How does a binder grip a surface that offers few large side chains to hold? The site on this target, a DUF4286 domain-containing protein from Xanthomonadaceae, is an alanine-rich helix face with charged residues along it and a loop and strand beside it. A binder must cover the nonpolar parts while accommodating any polar groups it takes away from water.

Target sequence: MSAHCAGGVVYEVTLDLDGAIADEYLQWLRAHIAEICALPGFLGADLHETLEPSAPDGRIGLCVQYRLRDRAALEDYLREHAPRLRADGMARFGGRFNASRRVLRTLPR

The binder is a 115-residue nanobody, starting from this sequence: QLQLVESGGGLVQAGGSMRLSCAASRNIADDLVGWHRQAPGKQRELVAKIFKDTPSYADSVKGRFTISRDNTKNTVYLQMNSLKVEDTAVYYCAAIAVESFRKYWGQGTQVTVSS

The predicted pose of the binder on its target:
């Protein structure tokens, strides 16, 4: 069942990583996503492989879309939790991945 | 689907101990399981979590609380020692299914620490 457009907020993290670490990174990433989804205001997440634009040889693209109740919940996350959680990834895999982020509002159907 | 049922809450004197249990309706060995608490007028906060037998704790409870699990009983425990009045809250068990990221909550159990 696809995520429904309910007027909430989506926090999207696009990842570009060294293919050599992909298995280890994915195991860590799933636990990391679960930890984030345990925080107040998170409704769930979806994890995708990025097909376009295609990754250069030796790289893998991933995309995580977190669904949040509202913008205020995301702002609380960014203030209270994101610095520590971003540092965890940097400590384990720094130099082997890049991340970019955007925030979306789910439009009503 | 996953049902979570907390038990073990109640009234306890400051400095005392209490153990909470969270019984799950299915195997949760591969889930991220956590204890959260919500004091009146405050936001719910994560107190402790366990994933693949690796625990993690909020700073406010480190050294006093221990999370553990018994996968043969599909149960996660929170041992709370050296309780303080500030630990008074409703305690909720939560589980995140790692493959789907769905979040499941119990109904909560009240812990009241008297001075």
């Amino acid at each position: 069942m696809s995520a429904h457009c309910a007027g909430g907020v989506v926090y999207e993290v696009t990842l570009d990583l060294d293919g050599a670490i992909a298995d280890e990174y994915l195991q860590w990433l799933r636990a990391h996503i679960a930890e984030i989804c345990a925080l107040p205001g998170f409704l769930g997440a979806d994890l995708h492989e990025t097909l376009e634009p295609s990754a250069p040889d030796g790289r893998i693209g991933l995309c995580v879309q977190y669904r949040l109740r509202d913008r205020a919940a995301l702002e609380d996350y960014l203030r209270e939790h994101a610095p520590r959680l971003r540092a965890d990834g940097m400590a384990r895999f720094g130099g082997r991945f890049n991340a970019s982020r955007r925030v979306l509002r789910t439009l009503p159907r | 689907q996953l049902q979570l049922v907390e038990s073990g809450g109640g009234l306890v004197q400051a400095g005392g101990s209490m153990r909470l249990s969270c019984a799950a309706s299915r195997n949760i060995a591969d889930d991220l399981v956590g204890w959260h608490r919500q004091a009146p007028g405050k936001q719910r906060e994560l107190v402790a979590k366990i994933f693949k037998d690796t625990p993690s704790y909020a700073d406010s409870v480190k050294g006093r609380f221990t999370i553990s699990r018994d996968n043969t009983k599909n149960t996660v425990y929170l041992q709370m020692n050296s309780l303080k009045v500030e630990d008074t809250a409703v305690y909720y068990c939560a589980a995140i299914a790692v493959e789907s990221f769905r979040k499941y909550w119990g109904q909560g159990t009240q812990v009241t620490v008297s001075s």

All structures and binding outcomes here come from computation, with nothing measured. Residues are numbered sequentially along each chain, without an antibody numbering scheme.

In the starting model, binder L32 in CDR1 and K49 and F51 in CDR2 meet the target helix. CDR3 supplies I96, V98, E99, F101 and K103, which together span the helix, loop and strand. Each mutant is compared with the running best, initially the starting design.

## Mutant 1: F101Y

Is predicted binding impaired by F101Y in CDR3?

Result: Yes, severely. Binder F101 lies against target R30, I33 and A45, between helix and strand. With tyrosine, the binder cannot be placed reliably, so there are no new contacts to compare. The added hydroxyl may be hard to accommodate in this largely nonpolar spot. The starting design remains the running best.

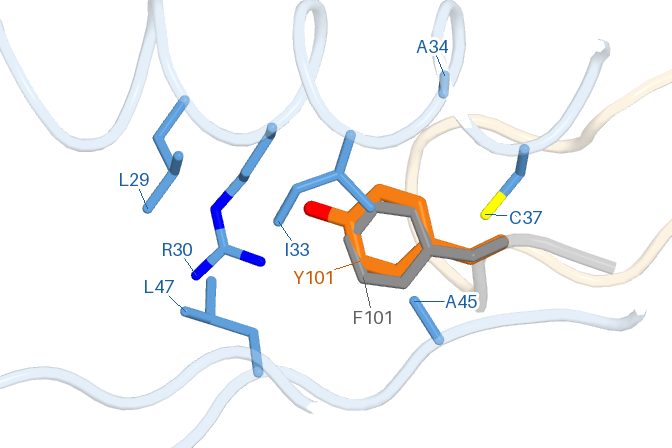
F101Y is shown with the old side chain in gray, the new one in orange and target residues, including R30, I33 and A45, in blue. Only one of the repeated predictions is pictured each time, with dashes for its possible hydrogen bonds; the text goes by what most predictions agree on, which may be fewer bonds.

## Mutant 2: V98L

Is V98L in CDR3 likely to strengthen binding?

Result: Yes, stronger binding is predicted. Binder V98 touches only target R30. Leucine keeps that contact, reaches target A31 and A34, and forms a backbone hydrogen bond with R30. Its longer nonpolar side chain plausibly covers more of the helix. V98L is carried forward in the new running best.

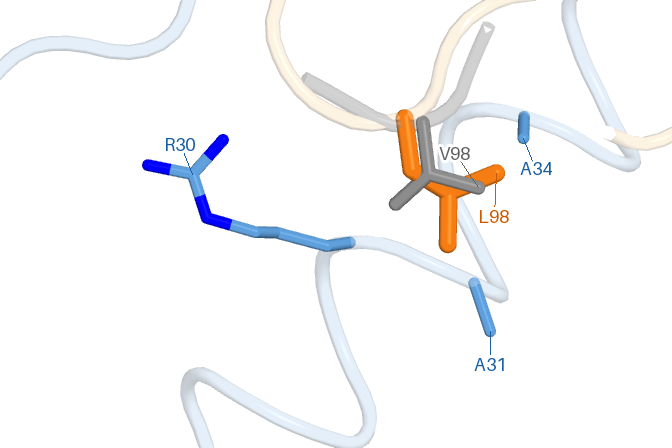
V98L is shown beside target R30, A31 and A34.

## Mutant 3: E99W and K103I

How do E99W and K103I, both in CDR3, affect affinity for the target?

Result: Predicted affinity decreases. Binder E99 only grazes target R30 in the running best, whereas tryptophan rests against it. Isoleucine touches target A38 but cannot make the hydrogen bonds that binder K103 donates to the backbone of target C37 and F42.

Elsewhere, binder F101 gains contact with target A34 and L47, while binder I96 loses target C37 and binder L98 loses target A34. The missing hydrogen bonds are a plausible cost, though the pair does not isolate it. Neither edit is kept.

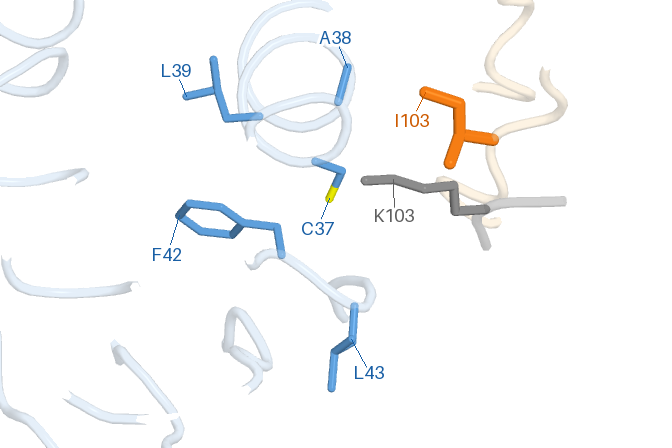
K103I is shown near target C37, A38, L39 and F42.

## Mutant 4: E99Y

Is E99Y expected to increase affinity for the target?

Result: No, a decrease is expected. Tyrosine leans on target R30, but neighboring binder L98 loses its backbone hydrogen bond to R30 and its contact with target A34. The edit also removes a negative charge near the arginine, which an aromatic contact may not repay. E99 stays.

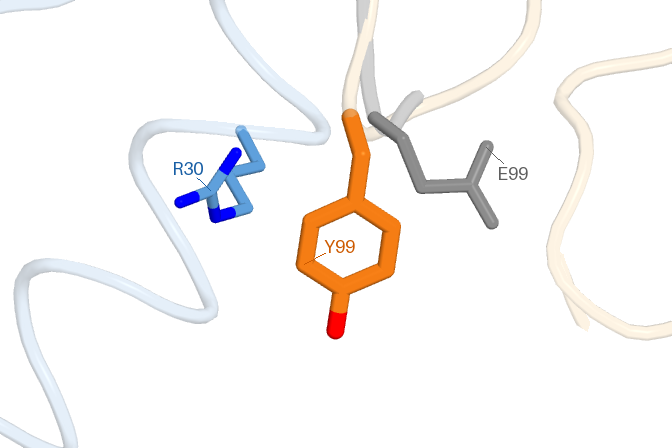
E99Y is shown next to target R30.

## Mutant 5: K103T

Does K103T impair modelled binding?

Result: Yes, greatly. Binder K103 hydrogen-bonds to the backbone of target C37 and F42, and the threonine mutant yields no dependable model of the complex. Threonine can donate a hydrogen bond, but it is uncharged and probably too short to reach these carbonyls. The running best keeps K103.

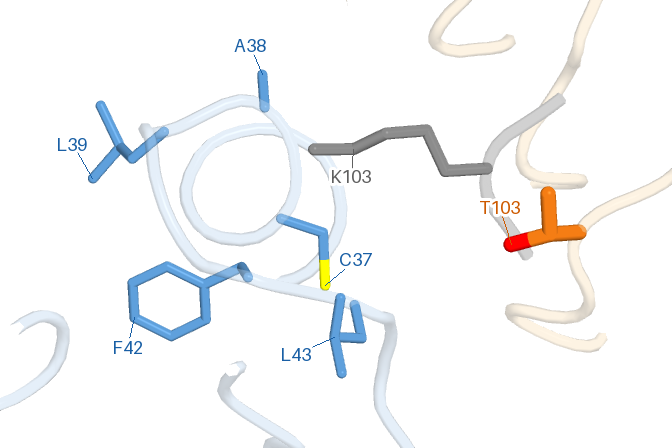
K103T is shown with target C37, A38, L39, F42 and L43.

## Mutant 6: F101K

Is F101K likely to make binding stronger?

Result: No, it is predicted to make it much weaker. The ring that meets target R30, I33 and A45 is gone, and the binder's placement becomes uncertain. Lysine would bring a positive charge onto a nonpolar patch beside an arginine, which is probably unfavorable. The edit is dropped.

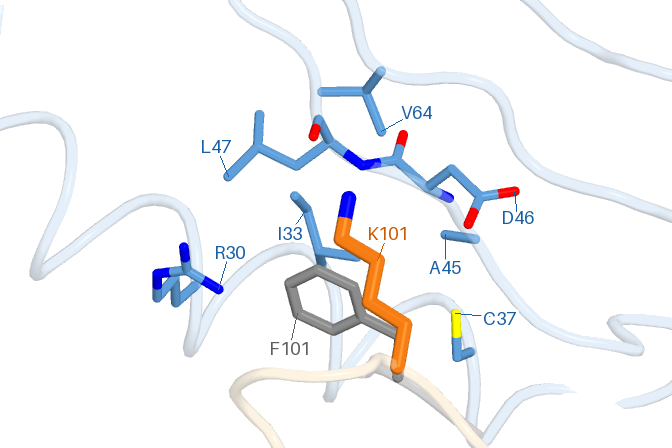
F101K is laid onto the earlier design's pose, near target R30, I33, A45 and L47.

## Mutant 7: F101L and K103Y

What effect do F101L and K103Y together have on affinity?

Result: Computed affinity falls sharply. No trustworthy arrangement of the complex emerges. Leucine is nonpolar but lacks the flat ring that binder F101 sets against target R30, I33 and A45. Tyrosine lacks the flexible, charged arm that binder K103 extends to the target backbone. Either edit or both could be responsible, and neither is kept.

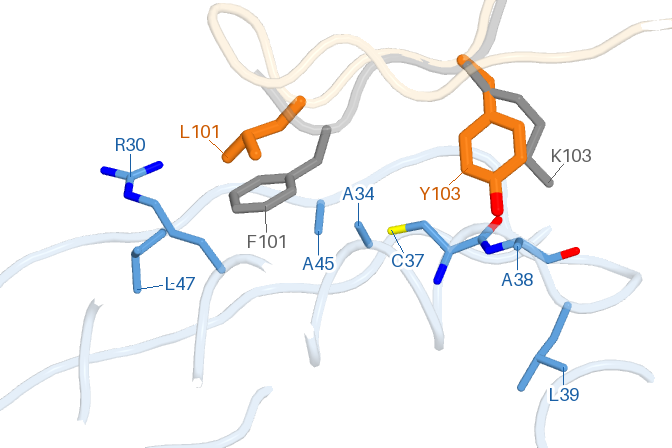
F101L and K103Y are laid onto the earlier design's pose, near target R30, C37, A38 and A45.

## Mutant 8: K52Q and D53G

Are K52Q and D53G in CDR2 expected to raise affinity?

Result: Yes, an increase is expected. Neither original residue touches the target consistently. Afterward, binder Q52 just brushes target A31, and binder G53 has no lasting contact. Elsewhere, binder L32 gains target A38 and binder F51 gains target E35, while binder L98 loses its backbone hydrogen bond to target R30 and its contact with target A34.

The edits may let CDR2 settle differently against the helix, but their separate contributions are unknown. Both join V98L in the running best.

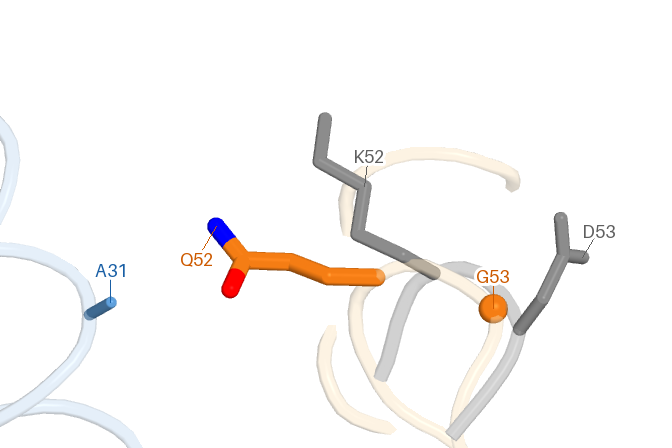
K52Q and D53G are shown with target A31.

## Mutant 9: K103T

With the edited CDR2 in place, is predicted binding impaired by K103T?

Result: Yes, and again severely. Binder K103 still hydrogen-bonds to the backbone of target C37 and F42 in the running best, and threonine again leaves the binding geometry unresolved. The CDR2 edits do not appear to relieve the need for lysine's reach or charge. K103 stays.

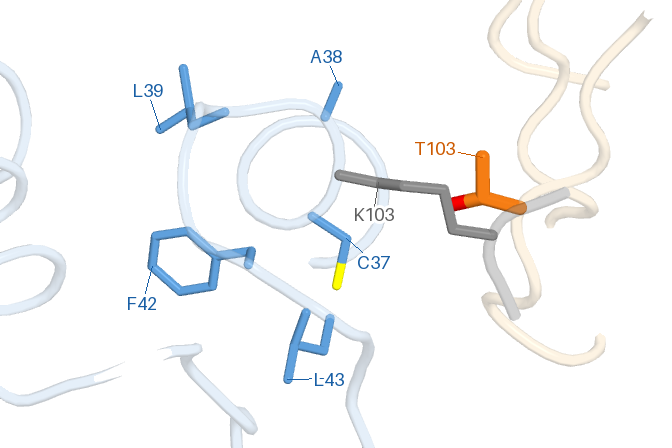
K103T is shown beside target C37, L39 and F42.

## Mutant 10: F51L and L98F

Are F51L in CDR2 and L98F in CDR3 likely to strengthen binding?

Result: No, they are predicted to weaken it. Binder F51 spans target A31, A34 and E35, whereas leucine reaches only A31. At binder position 98, phenylalanine touches target R30 just as leucine does, and binder E99 gains a salt bridge to that arginine. Reduced helix coverage at position 51 could explain the decline, although neither edit is tested alone. Both are dropped.

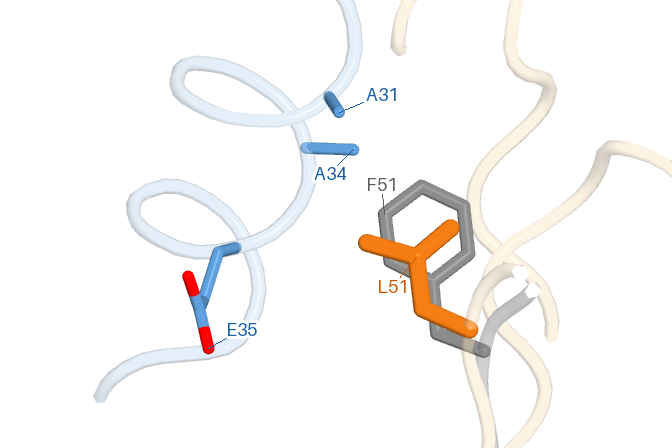
F51L is shown against target A31, A34 and E35.

## Mutant 11: S100M and F101S

How does affinity respond to S100M and F101S in CDR3?

Result: Predicted affinity drops steeply. Binder S100 makes only glancing contact with target A45, while binder F101 rests on target R30, I33 and A45. The mutant cannot be positioned with confidence. A small polar serine at 101 would probably leave that patch uncovered, though the methionine may also contribute. The running best is unchanged.

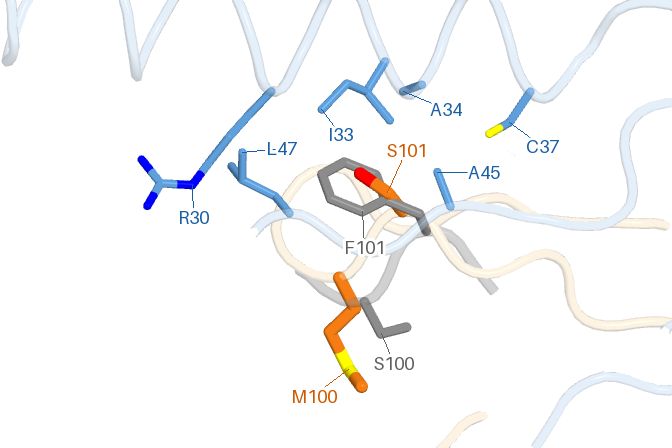
S100M and F101S are shown near target R30, I33, A45 and L47.

## Mutant 12: F101V

Is F101V expected to increase affinity?

Result: No, a large decrease is expected. The model gives no reliable contacts for valine. Being short and branched, it probably cannot bridge target R30, I33 and A45 as phenylalanine does, which suggests that nonpolar character alone is insufficient here. F101 is retained.

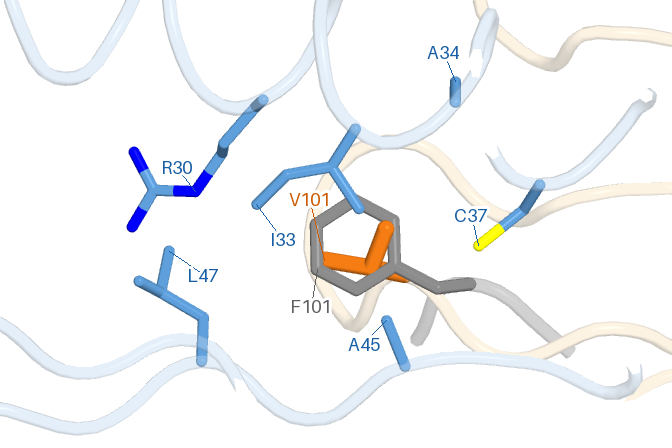
F101V is shown with target R30, I33, A34 and A45.

## Mutant 13: Q52M and I96L

Do Q52M in CDR2 and I96L in CDR3 impair computed binding?

Result: Yes, by a wide margin. Methionine, like glutamine, only skims target A31. Binder I96 sits against target A34, C37 and A38, and leucine loses the A38 contact. Leucine is the same size as isoleucine but branches farther from the backbone, so shape may matter here. An effect of Q52M cannot be excluded, and neither edit is kept.

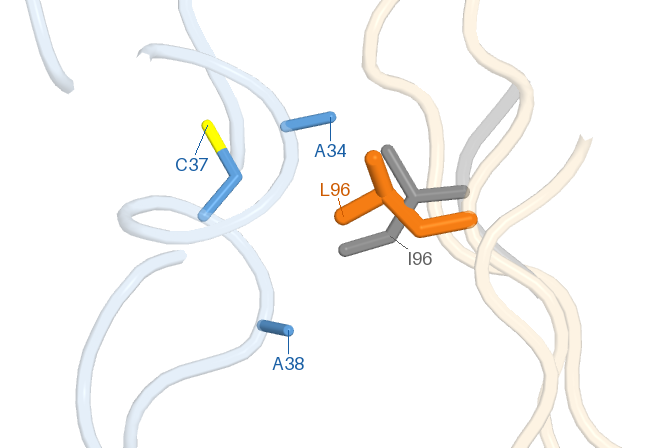
I96L is shown against target A34, C37 and A38.

## Mutant 14: F101Y

In a binder carrying V98L, K52Q and D53G, is F101Y likely to strengthen binding?

Result: No, far weaker binding is predicted. This time tyrosine can be placed. It keeps phenylalanine's contacts with target R30, I33 and A45, adds target A34, and hydrogen-bonds to the R30 backbone. These contacts do not explain the loss, though burying the hydroxyl may cost more than its hydrogen bond returns. F101 stays.

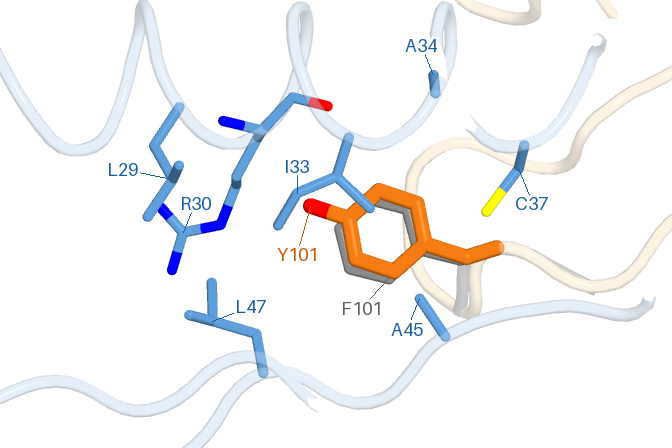
F101Y is shown among target R30, I33, A34 and A45.

## Mutant 15: L32F

What does L32F in CDR1 do to affinity for the target?

Result: Modelled affinity decreases greatly. Binder L32 touches target A34, E35 and A38. Phenylalanine loses A38, and binder F51 loses target E35. Binder K103 gains contact with target A38 and a hydrogen bond to the target L39 backbone, without rescuing the mutant. The larger ring may crowd the fit along the helix. L32 is retained.

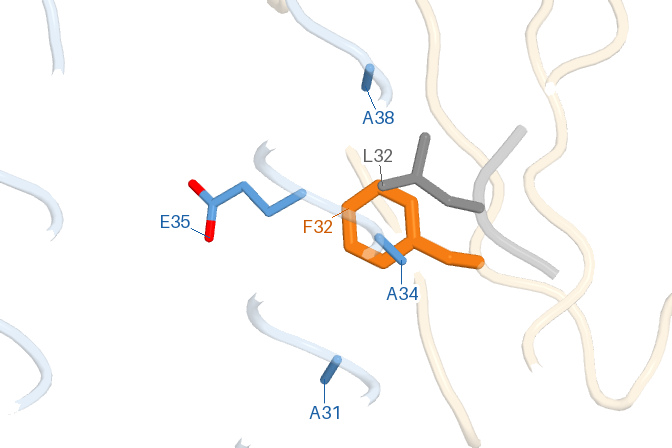
L32F is shown beside target A31, A34, E35 and A38.

## Mutant 16: I96V

Is I96V expected to raise affinity for the target?

Result: Yes, an increase is expected. Valine is one carbon smaller than isoleucine but keeps its contacts with target A34, C37 and A38. Binder K103 gains contact with target A38 and a hydrogen bond to the target L39 backbone. The smaller side chain may let CDR3 sit closer, although the same K103 gains accompany L32F and so do not guarantee improvement. I96V is carried forward.

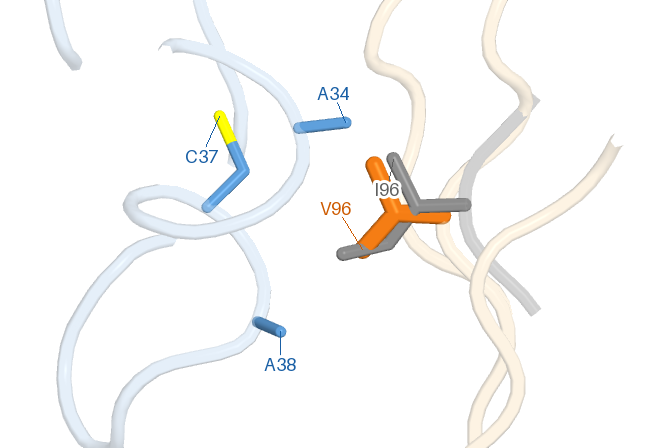
I96V is shown with target A34, C37 and A38.

## What this target wants from a binder

The best design in the series carries K52Q, D53G, I96V and V98L. It has a confidently modelled interface and is predicted to bind far better than the start.

Final sequence: QLQLVESGGGLVQAGGSMRLSCAASRNIADDLVGWHRQAPGKQRELVAKIFQGTPSYADSVKGRFTISRDNTKNTVYLQMNSLKVEDTAVYYCAAVALESFRKYWGQGTQVTVSS

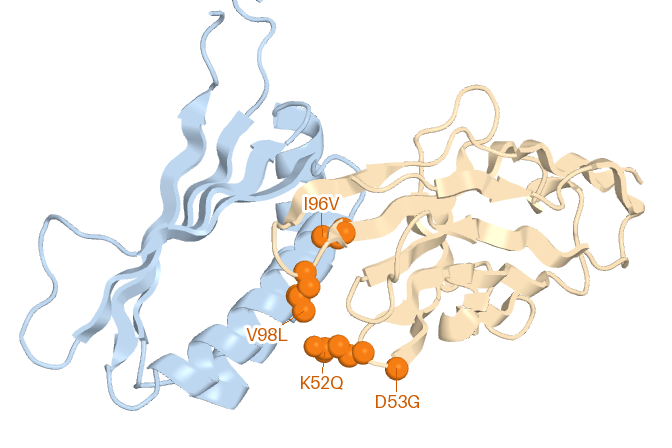
The whole final complex shows the target in pale blue, the binder in pale orange and the side chains that differ from the start as orange spheres.

The predictions favor two anchors in the binder's CDR3. F101 sets a nonpolar ring against target R30, I33 and A45, and K103 hydrogen-bonds to the backbone of target C37, A38, L39 and F42. Every mutant that replaces either fares worse, even with an edit as conservative as F101Y.

Along the target helix, the predictions favor nonpolar side chains of particular sizes: leucine at binder position 32, phenylalanine at 51, a compact valine at 96 and leucine at 98. At the margins, they favor binder Q52 and G53 as a pair, and keeping E99.

They disfavor aromatic rings at binder positions 32 and 99. Leucine at 51 or 96 and phenylalanine at 98 are also suspect, though seen only in paired edits. On this surface, predicted binding seems to depend more on matching shape and polarity than on adding bulk or contacts.